User: The target is the helix-destabilizing protein from Sphingopyxis.

Target sequence: MKQKADFIITGRIGKIDAKEKVAHIDVATKYPYKDKDDNWKDRTVWNRVTLFKKQHERVTEIGVGDLVTFEGRVGQSSYERNGVRHYNVDLTVNDFTIERRKGEQATTTNDTPPAEDDDHVPF

Starting minibinder sequence: GPPLRRLSQRQLNNLADAFRDMQNYQNLALDAGDGELAEEYREKARRAFARYARLHRRYLGSEPPPYDEDDLKKAEEDFWEVLVRYQ

This is the structural model for those sequences.
């Protein structure tokens, strides 16, 4: 059986930090949840993903506000500073798909609404 | 009316960093429940939102919607509208 440590994250891009050989992208994913009073609310979870090599070359395909699905591998790194060890979750992108450009709506008519059309639509 | 100007990628990133930090601390406060730890996270979220508001004033000349620990919907809608409209 093949071993796996993978992630899939769909969310809106809030930040792109593109450097010469690497890019870091902060992605916001909105989750509906029920609070203790049984009311629906939203929680937004942020994750940072990293693009190297071929995926870094593609960073110009995406922009802040875009809805994007990233998939790749999960790892952990650490470093020591002032005697304290700090751990990072490393989310290295293998591929990504642009689901919706910033400002775009799903193409609809009045009789064919988008799949997510209530106040819990991720974006 | 249309935005007065475009923001740079750095300015957009600075806004996003502050808003992300605020939401991350808000999530930690929710997970911590009630008590001193949750209140520490709420205070950190308020400080991160204050930073976001300062940048909002500096870059855009306006106040964002006020911070509401129980419902951030208006502030989040404004945040995304800023990121989309001013780039």
């Amino acid at each position: 059986m093949k071993q796996k440590a993978d992630f899939i994250i769909t969310g809106r891009i809030g930040k792109i930090d593109a450097k010469e050989k690497v890019a870091h992208i902060d992605v916001a994913t909105k989750y509906p949840y029920k609070d203790k009073d049984d009311n629906w609310k939203d929680r937004t979870v942020w994750n940072r993903v990293t693009l190297f090599k071929k995926q870094h070359e593609r960073v110009t395909e995406i922009g802040v506000g875009d809805l994007v699905t990233f998939e790749g591998r999960v790892g952990q790194s650490s470093y020591e500073r002032n005697g304290v060890r700090h751990y990072n979750v490393d989310l290295t992108v293998n591929d990504f798909t642009i689901e919706r450009r910033k400002g775009e709506q799903a193409t609809t008519t009045n009789d064919t609404p988008p799949a997510e059309d209530d106040d819990h639509v991720p974006f | 009316g249309p935005p007065l100007r475009r923001l740079s990628q750095r300015q957009l990133n600075n806004l996003a960093d502050a808003f992300r930090d605020m939401q991350n601390y808000q999530n930690l406060a929710l997970d911590a429940g009630d008590g001193e730890l949750a209140e520490e996270y709420r205070e950190k979220a308020r400080r991160a939102f204050a930073r976001y508001a300062r940048l909002h004033r500096r870059y855009l000349g306006s106040e964002p919607p006020p911070y509401d620990e129980d419902d951030l919907k208006k502030a989040e809608e404004d945040f995304w509208e800023v990121l989309v409209r001013y780039q």

All structures and binding outcomes here are computed rather than measured.

In the first step, do the binder substitutions p.Gln23Asn and p.Asn24Asp weaken or strengthen its grip on the target?

Advisor: They strengthen the predicted grip, and this design becomes the baseline. In helix 1, binder Gln23 rests against target Thr44 and hydrogen-bonds to target Trp46. The shorter Asn23 lies against both and bonds to the Thr44 backbone. Binder residue 24 only grazes Trp46 before and after. Since the substitutions arrive together, this step credits neither alone.

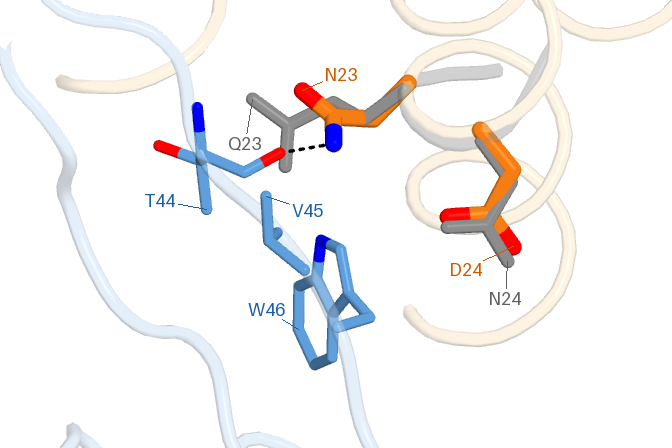
Substitutions p.Gln23Asn and p.Asn24Asp near target Thr44, Val45 and Trp46, with old side chains gray, new ones orange and target residues blue. The close-ups each come from a single predicted structure, whose polar contacts are dashed; the text goes by what most predictions agree on, which may be fewer bonds.

User: Does p.Arg20Gln with p.Asn23Asp favour or disfavour binding?

Advisor: It does neither in the predictions, so the baseline stays. In helix 1, binder Gln20 replaces arginine's salt bridge to target Asp26 with a hydrogen bond and still leans on target Trp46. Binder Asp23 hydrogen-bonds to Trp46 instead of the target's Thr44 backbone. These polar exchanges may roughly balance.

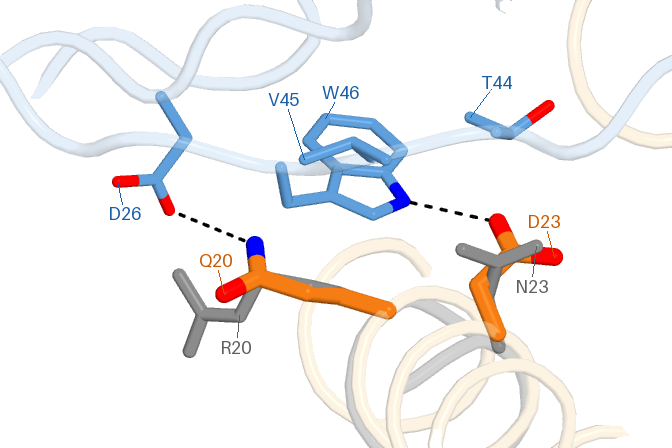
Substitutions p.Arg20Gln and p.Asn23Asp near target Asp26, Thr44 and Trp46.

User: How does p.Gln87Ser affect recognition of the target?

Advisor: Predicted recognition looks essentially the same, and the substitution is not kept. Gln87, the binder's last residue, hydrogen-bonds to target Lys102 and the target's Val64 backbone, and also lies against Lys102. The smaller serine retains only a hydrogen bond to Lys102, apparently at little cost.

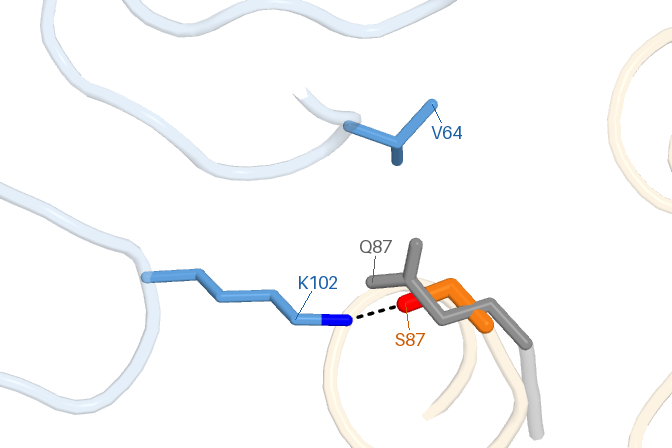
Substitution p.Gln87Ser with target Val64 and Lys102.

User: Label p.Phe19Met as a gain, a loss or neutral for binding.

Advisor: A predicted gain, and it joins the baseline. Binder Phe19, in helix 1, has no consistent target contact, and methionine only brushes target Trp46. Nearby, binder Asn23 switches its hydrogen bond from the target's Thr44 backbone to Trp46, and binder Asn27 settles against target Arg43. The flexible methionine may help indirectly, by adjusting how the helix sits.

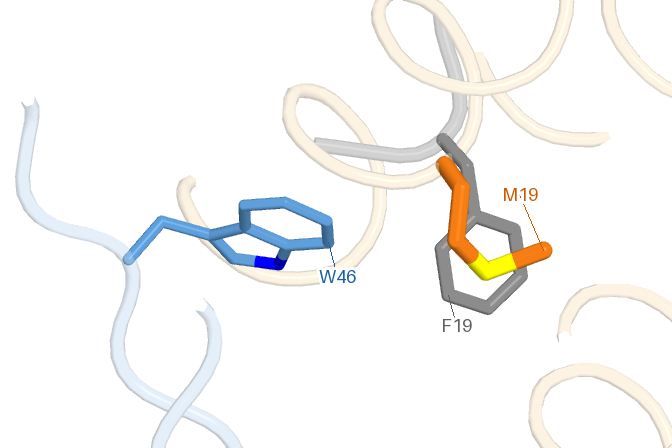
Substitution p.Phe19Met beside target Trp46.

User: Do p.Asn27Gln and p.Trp80Phe weaken or strengthen the grip?

Advisor: They greatly weaken the modelled grip and are dropped. Binder Trp80, in helix 3, covers target Arg12, Ile13, Gly14, Ala28 and Gly65, whereas phenylalanine misses Ile13 and Gly65. In helix 1, binder Gln27 hydrogen-bonds to target Arg43 instead of the target's Thr44 backbone. The smaller ring, the lost backbone bond or both could be responsible.

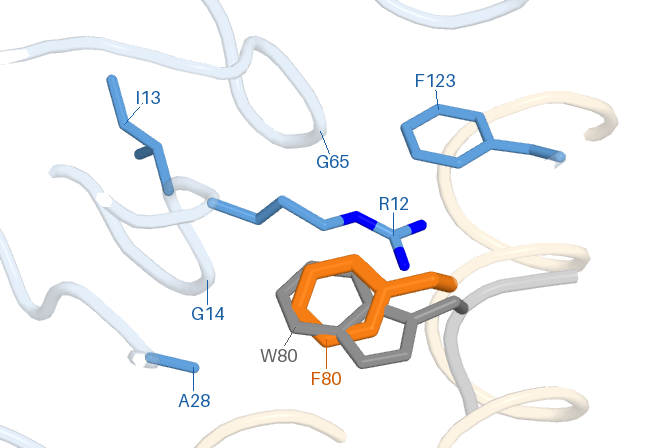
Substitution p.Trp80Phe with target Arg12, Ile13, Gly14, Ala28 and Gly65.

User: Comment on whether p.Asn23Glu favours or disfavours binding.

Advisor: It disfavours predicted binding, so Asn23 stays. Binder Glu23 hydrogen-bonds to target Thr44 and Trp46 but loses asparagine's close fit against Trp46. Aspartate is tolerated here alongside p.Arg20Gln, so length seems a likelier problem than charge.

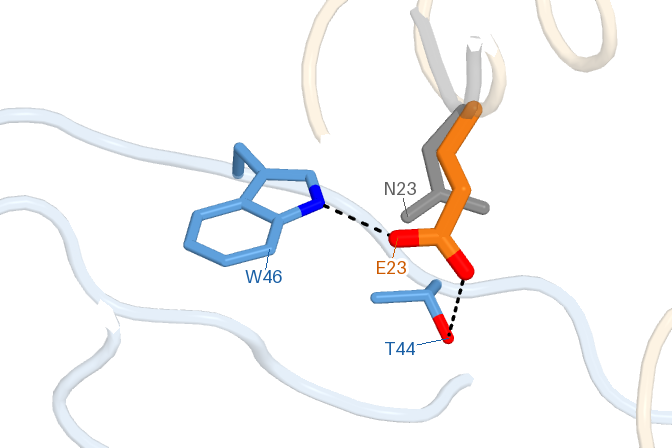
Substitution p.Asn23Glu beside target Thr44 and Trp46.

User: What happens to recognition with p.Arg20Val and p.Gln87Met?

Advisor: Recognition is predicted to suffer, and the baseline holds. Binder Val20 still touches target Trp46 but cannot reproduce arginine's salt bridge to target Asp26 or its hydrogen bond to the Trp46 backbone. Binder Met87 rests against target Val64 and Lys102 without glutamine's bond to the Val64 backbone. Both trade polar bonds for nonpolar contact, which may explain the decline.

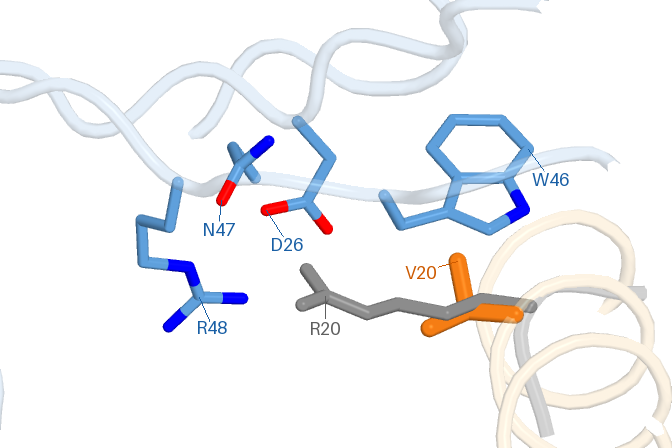
Substitution p.Arg20Val with target Asp26, Trp46 and Arg48.

User: Is p.Asp24Asn a gain, a loss or neutral?

Advisor: A computed loss, so Asp24 remains. Binder Asn24 lies against target Trp46 and hydrogen-bonds to its backbone, while aspartate hardly reaches it, so these contacts do not explain the result. This reversal does suggest that Asp24 contributes to the first step's improvement.

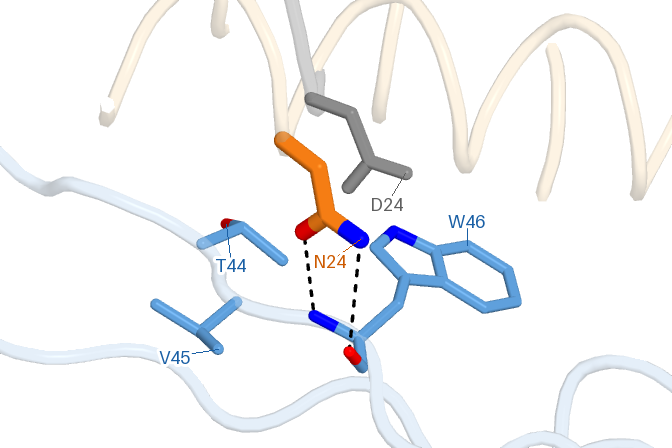
Substitution p.Asp24Asn near target Thr44, Val45 and Trp46.

User: Is the grip weaker or stronger with p.Asp17Ser and p.Gln87Met?

Advisor: Weaker, as modelled, and neither is kept. In helix 1, binder Asp17 forms a salt bridge with target Lys15, which serine only skims. Binder Met87 again gives up the bond to the target's Val64 backbone. These losses seem to outweigh any relief from removing a negative charge near target Asp26.

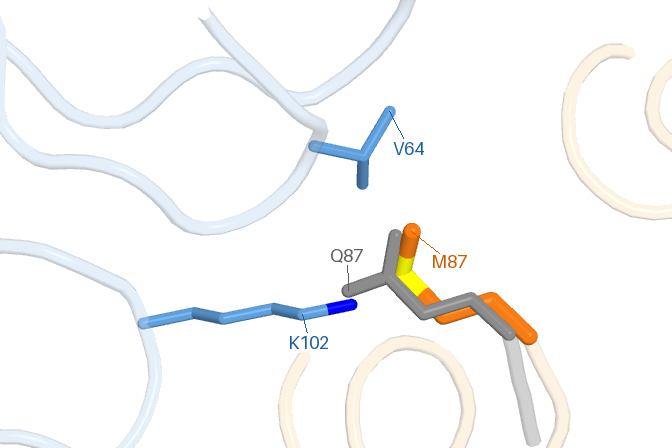
Substitution p.Gln87Met with target Val64 and Lys102.

User: Do p.Asp24Glu and p.Glu76Asp favour or disfavour binding?

Advisor: They are expected to do neither, leaving the baseline unchanged. Binder Glu24 stays at the fringe of target Trp46, and binder Asp76, in helix 3, preserves the hydrogen bond to target Thr44. Both keep their charge and role, which may be why the changes in length are tolerated.

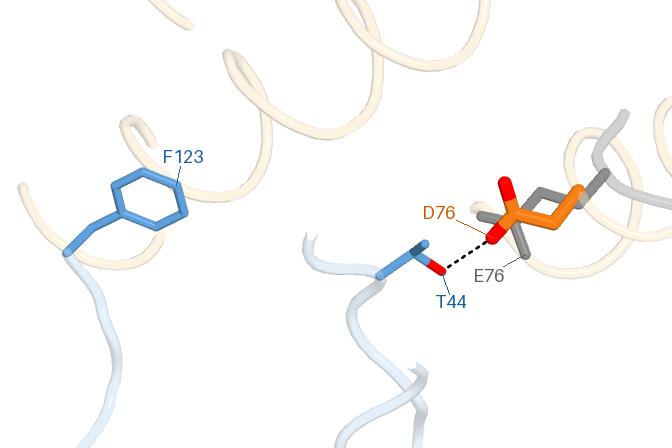
Substitution p.Glu76Asp with target Thr44 and Phe123.

User: How do p.Arg20Thr and p.Trp80Met affect recognition?

Advisor: Predicted recognition suffers badly, and both are discarded. Binder Thr20 touches target Trp46 but loses the bonds to its backbone and to target Asp26. Binder Met80 leaves tryptophan's patch around target Gly14 and meets Pro122 and Phe123 at the target's tail instead. Both helices lose contacts, so the blame cannot be assigned to one substitution.

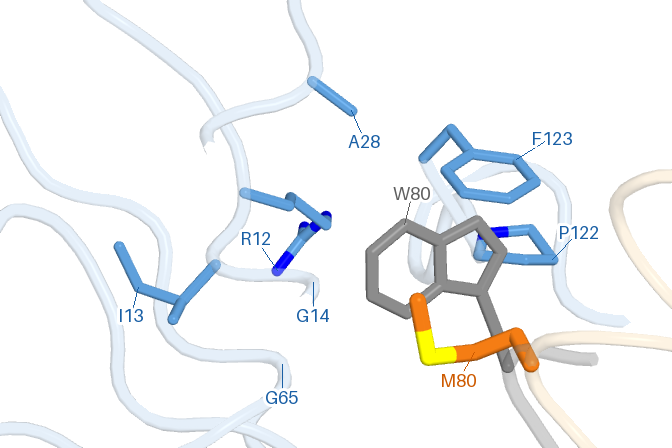
Substitution p.Trp80Met with target Arg12, Gly14, Ala28, Pro122 and Phe123.

User: Label p.Asp70Tyr as gain, loss or neutral.

Advisor: Neutral in the predictions, so Asp70 stays. This binder loop residue just reaches target Lys41, and tyrosine makes a backbone hydrogen bond to it. Such a bond needs no particular side chain, which suggests the ring adds little.

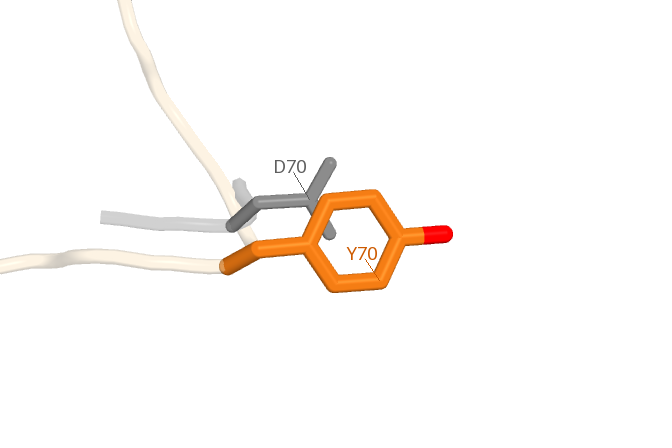
Substitution p.Asp70Tyr, with no target residue near enough to draw.

User: Does p.Phe79Tyr weaken or strengthen the grip?

Advisor: It weakens the predicted grip, and Phe79 is retained. Either ring, on binder helix 3, sits against target Trp46, and tyrosine adds a hydrogen bond to the target's Gly14 backbone. The contacts alone do not account for the loss, though stripping water from the hydroxyl may cost more than the bond returns.

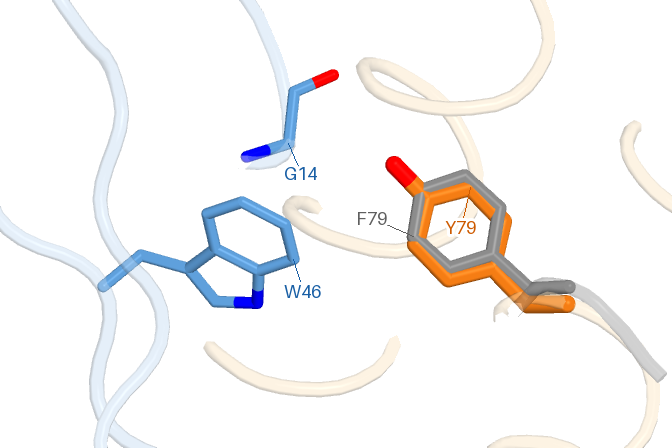
Substitution p.Phe79Tyr beside target Gly14 and Trp46.

User: Comment on whether p.Gln9Asn with p.Arg20Val favours or disfavours binding.

Advisor: The pair disfavours computed binding and is set aside. In helix 1, binder Asn9 loses glutamine's faint contact with target Ile16 and Val64. Binder Val20 again lacks the bonds to target Asp26 and the target's Trp46 backbone. Both pairs containing Val20 fare worse, which points toward position 20 without isolating it.

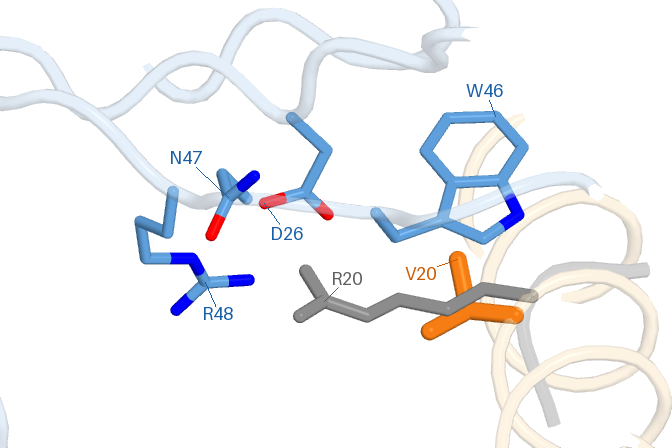
Substitution p.Arg20Val near target Asp26, Trp46, Asn47 and Arg48.

User: What does p.Trp80Ser do to recognition?

Advisor: Modelled recognition suffers severely, so Trp80 stays. Binder Ser80 makes no lasting contact with the target, and neighbouring binder Phe79 comes away from target Trp46. This substitution isolates the tryptophan's importance. Target Gly14, Ala28 and Gly65 have little or no side chain, so a broad ring probably suits the surface they leave open.

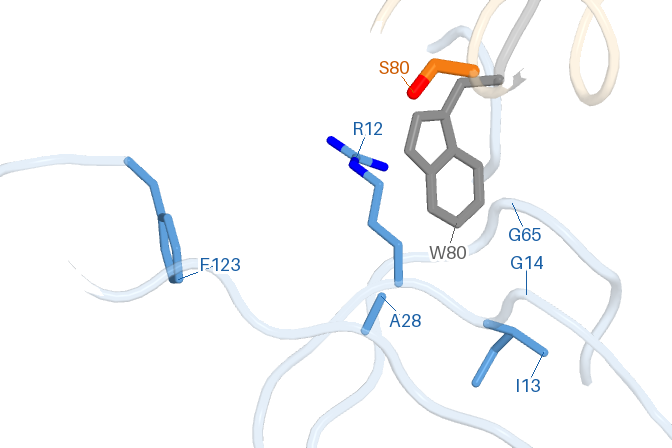
Substitution p.Trp80Ser with target Arg12, Ile13, Gly14, Ala28 and Gly65.

User: Is p.Asn23Phe with p.Trp80Val a gain, a loss or neutral?

Advisor: A large predicted loss, and the baseline stands. Binder Phe23 lies against target Thr44 and Trp46 but cannot make asparagine's hydrogen bond. Binder Val80 contacts target Val121 and Phe123 in place of the Gly14 patch. The result matches the other replacements of Trp80, although Phe23 may contribute.

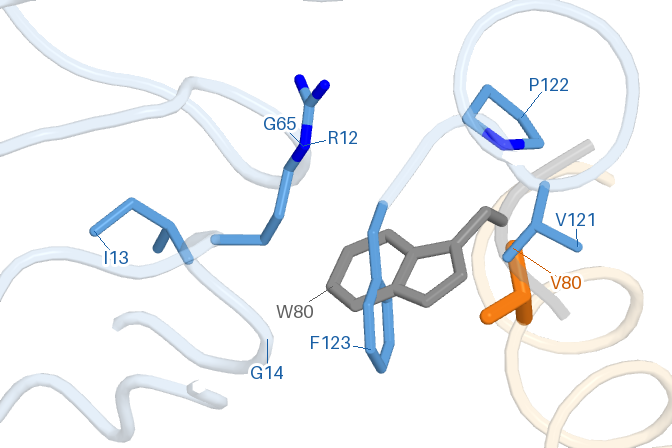
Substitution p.Trp80Val with target Arg12, Gly14, Gly65, Val121 and Phe123.

User: On the current baseline, does p.Gln87Ser weaken or strengthen the grip?

Advisor: It strengthens the predicted grip and is carried forward. Binder Ser87 gives up the bond to the target's Val64 backbone but hydrogen-bonds to target Lys102 through both backbone and side chain. Binder Phe79 also gains contact with target Gly14, and binder Val84 with target Gly103. The same substitution is neutral before Met19 is present, so its benefit may depend on the surrounding design.

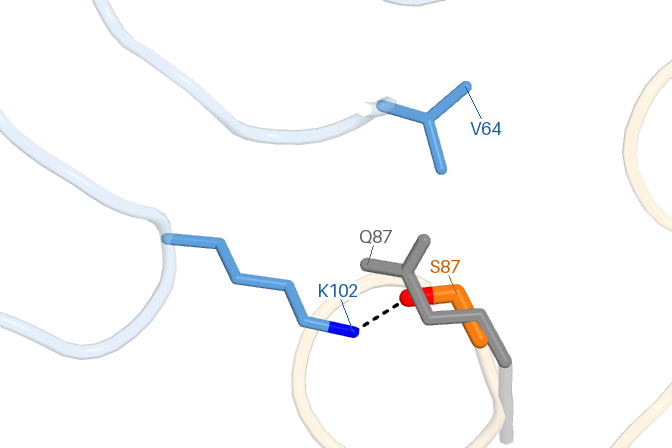
Substitution p.Gln87Ser beside target Val64 and Lys102.

User: Does p.Leu30Phe favour or disfavour binding?

Advisor: Neither, by prediction, so Leu30 remains. On binder helix 1, leucine touches target Tyr33 and Arg43, while phenylalanine touches only Arg43. The extra bulk appears to offer no advantage.

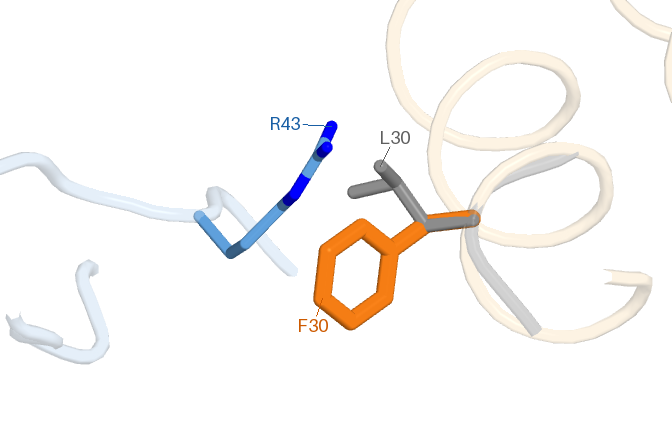
Substitution p.Leu30Phe beside target Arg43, with the old binder overlaid on the new pose.

User: Which design is best overall, and what does this target want from a binder?

Advisor: The best carries p.Phe19Met, p.Gln23Asn, p.Asn24Asp and p.Gln87Ser. It is predicted to bind far better than the starting design, with a confidently modelled interface.

Final sequence: GPPLRRLSQRQLNNLADAMRDMNDYQNLALDAGDGELAEEYREKARRAFARYARLHRRYLGSEPPPYDEDDLKKAEEDFWEVLVRYS

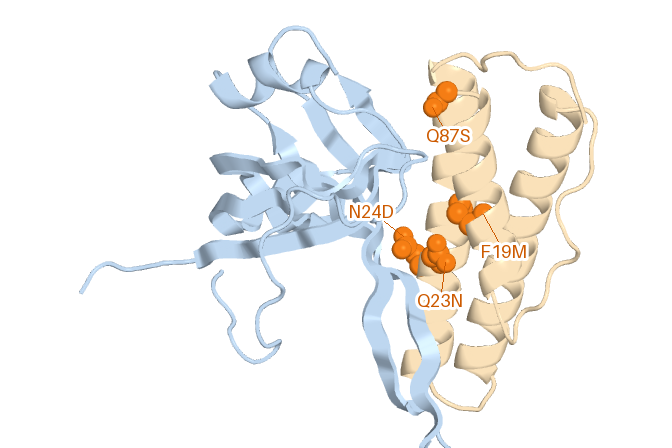
The final complex, with the target pale blue, the binder pale orange and side chains that differ from the start as orange spheres.

The predictions most clearly favour tryptophan at binder position 80, spread over target Arg12, Ile13, Gly14, Ala28 and Gly65. Every design with a smaller residue there fares far worse. Beside it, they prefer phenylalanine to tyrosine at position 79, against target Trp46.

Along binder helix 1, they favour a short polar residue at 23 facing target Thr44 and Trp46, an acidic residue at 24, and methionine over phenylalanine at 19. Paired substitutions suggest keeping a side chain at 20 that can bond to target Asp26, along with binder Asp17 opposite target Lys15 and binder Asn27 against the target's Thr44 backbone. At the binder's end, serine bonded to target Lys102 is favoured once Met19 is present. Binder positions 30 and 70 tolerate the aromatic residues tried.

The predictions argue against shrinking Trp80, placing glutamate at 23 and, more tentatively, exchanging the polar bonds at 20 and 87 for nonpolar contact. An added hydrogen bond is not enough to justify a substitution: binder Glu23, Asn24 and Tyr79 each make a new one, and each lowers predicted binding.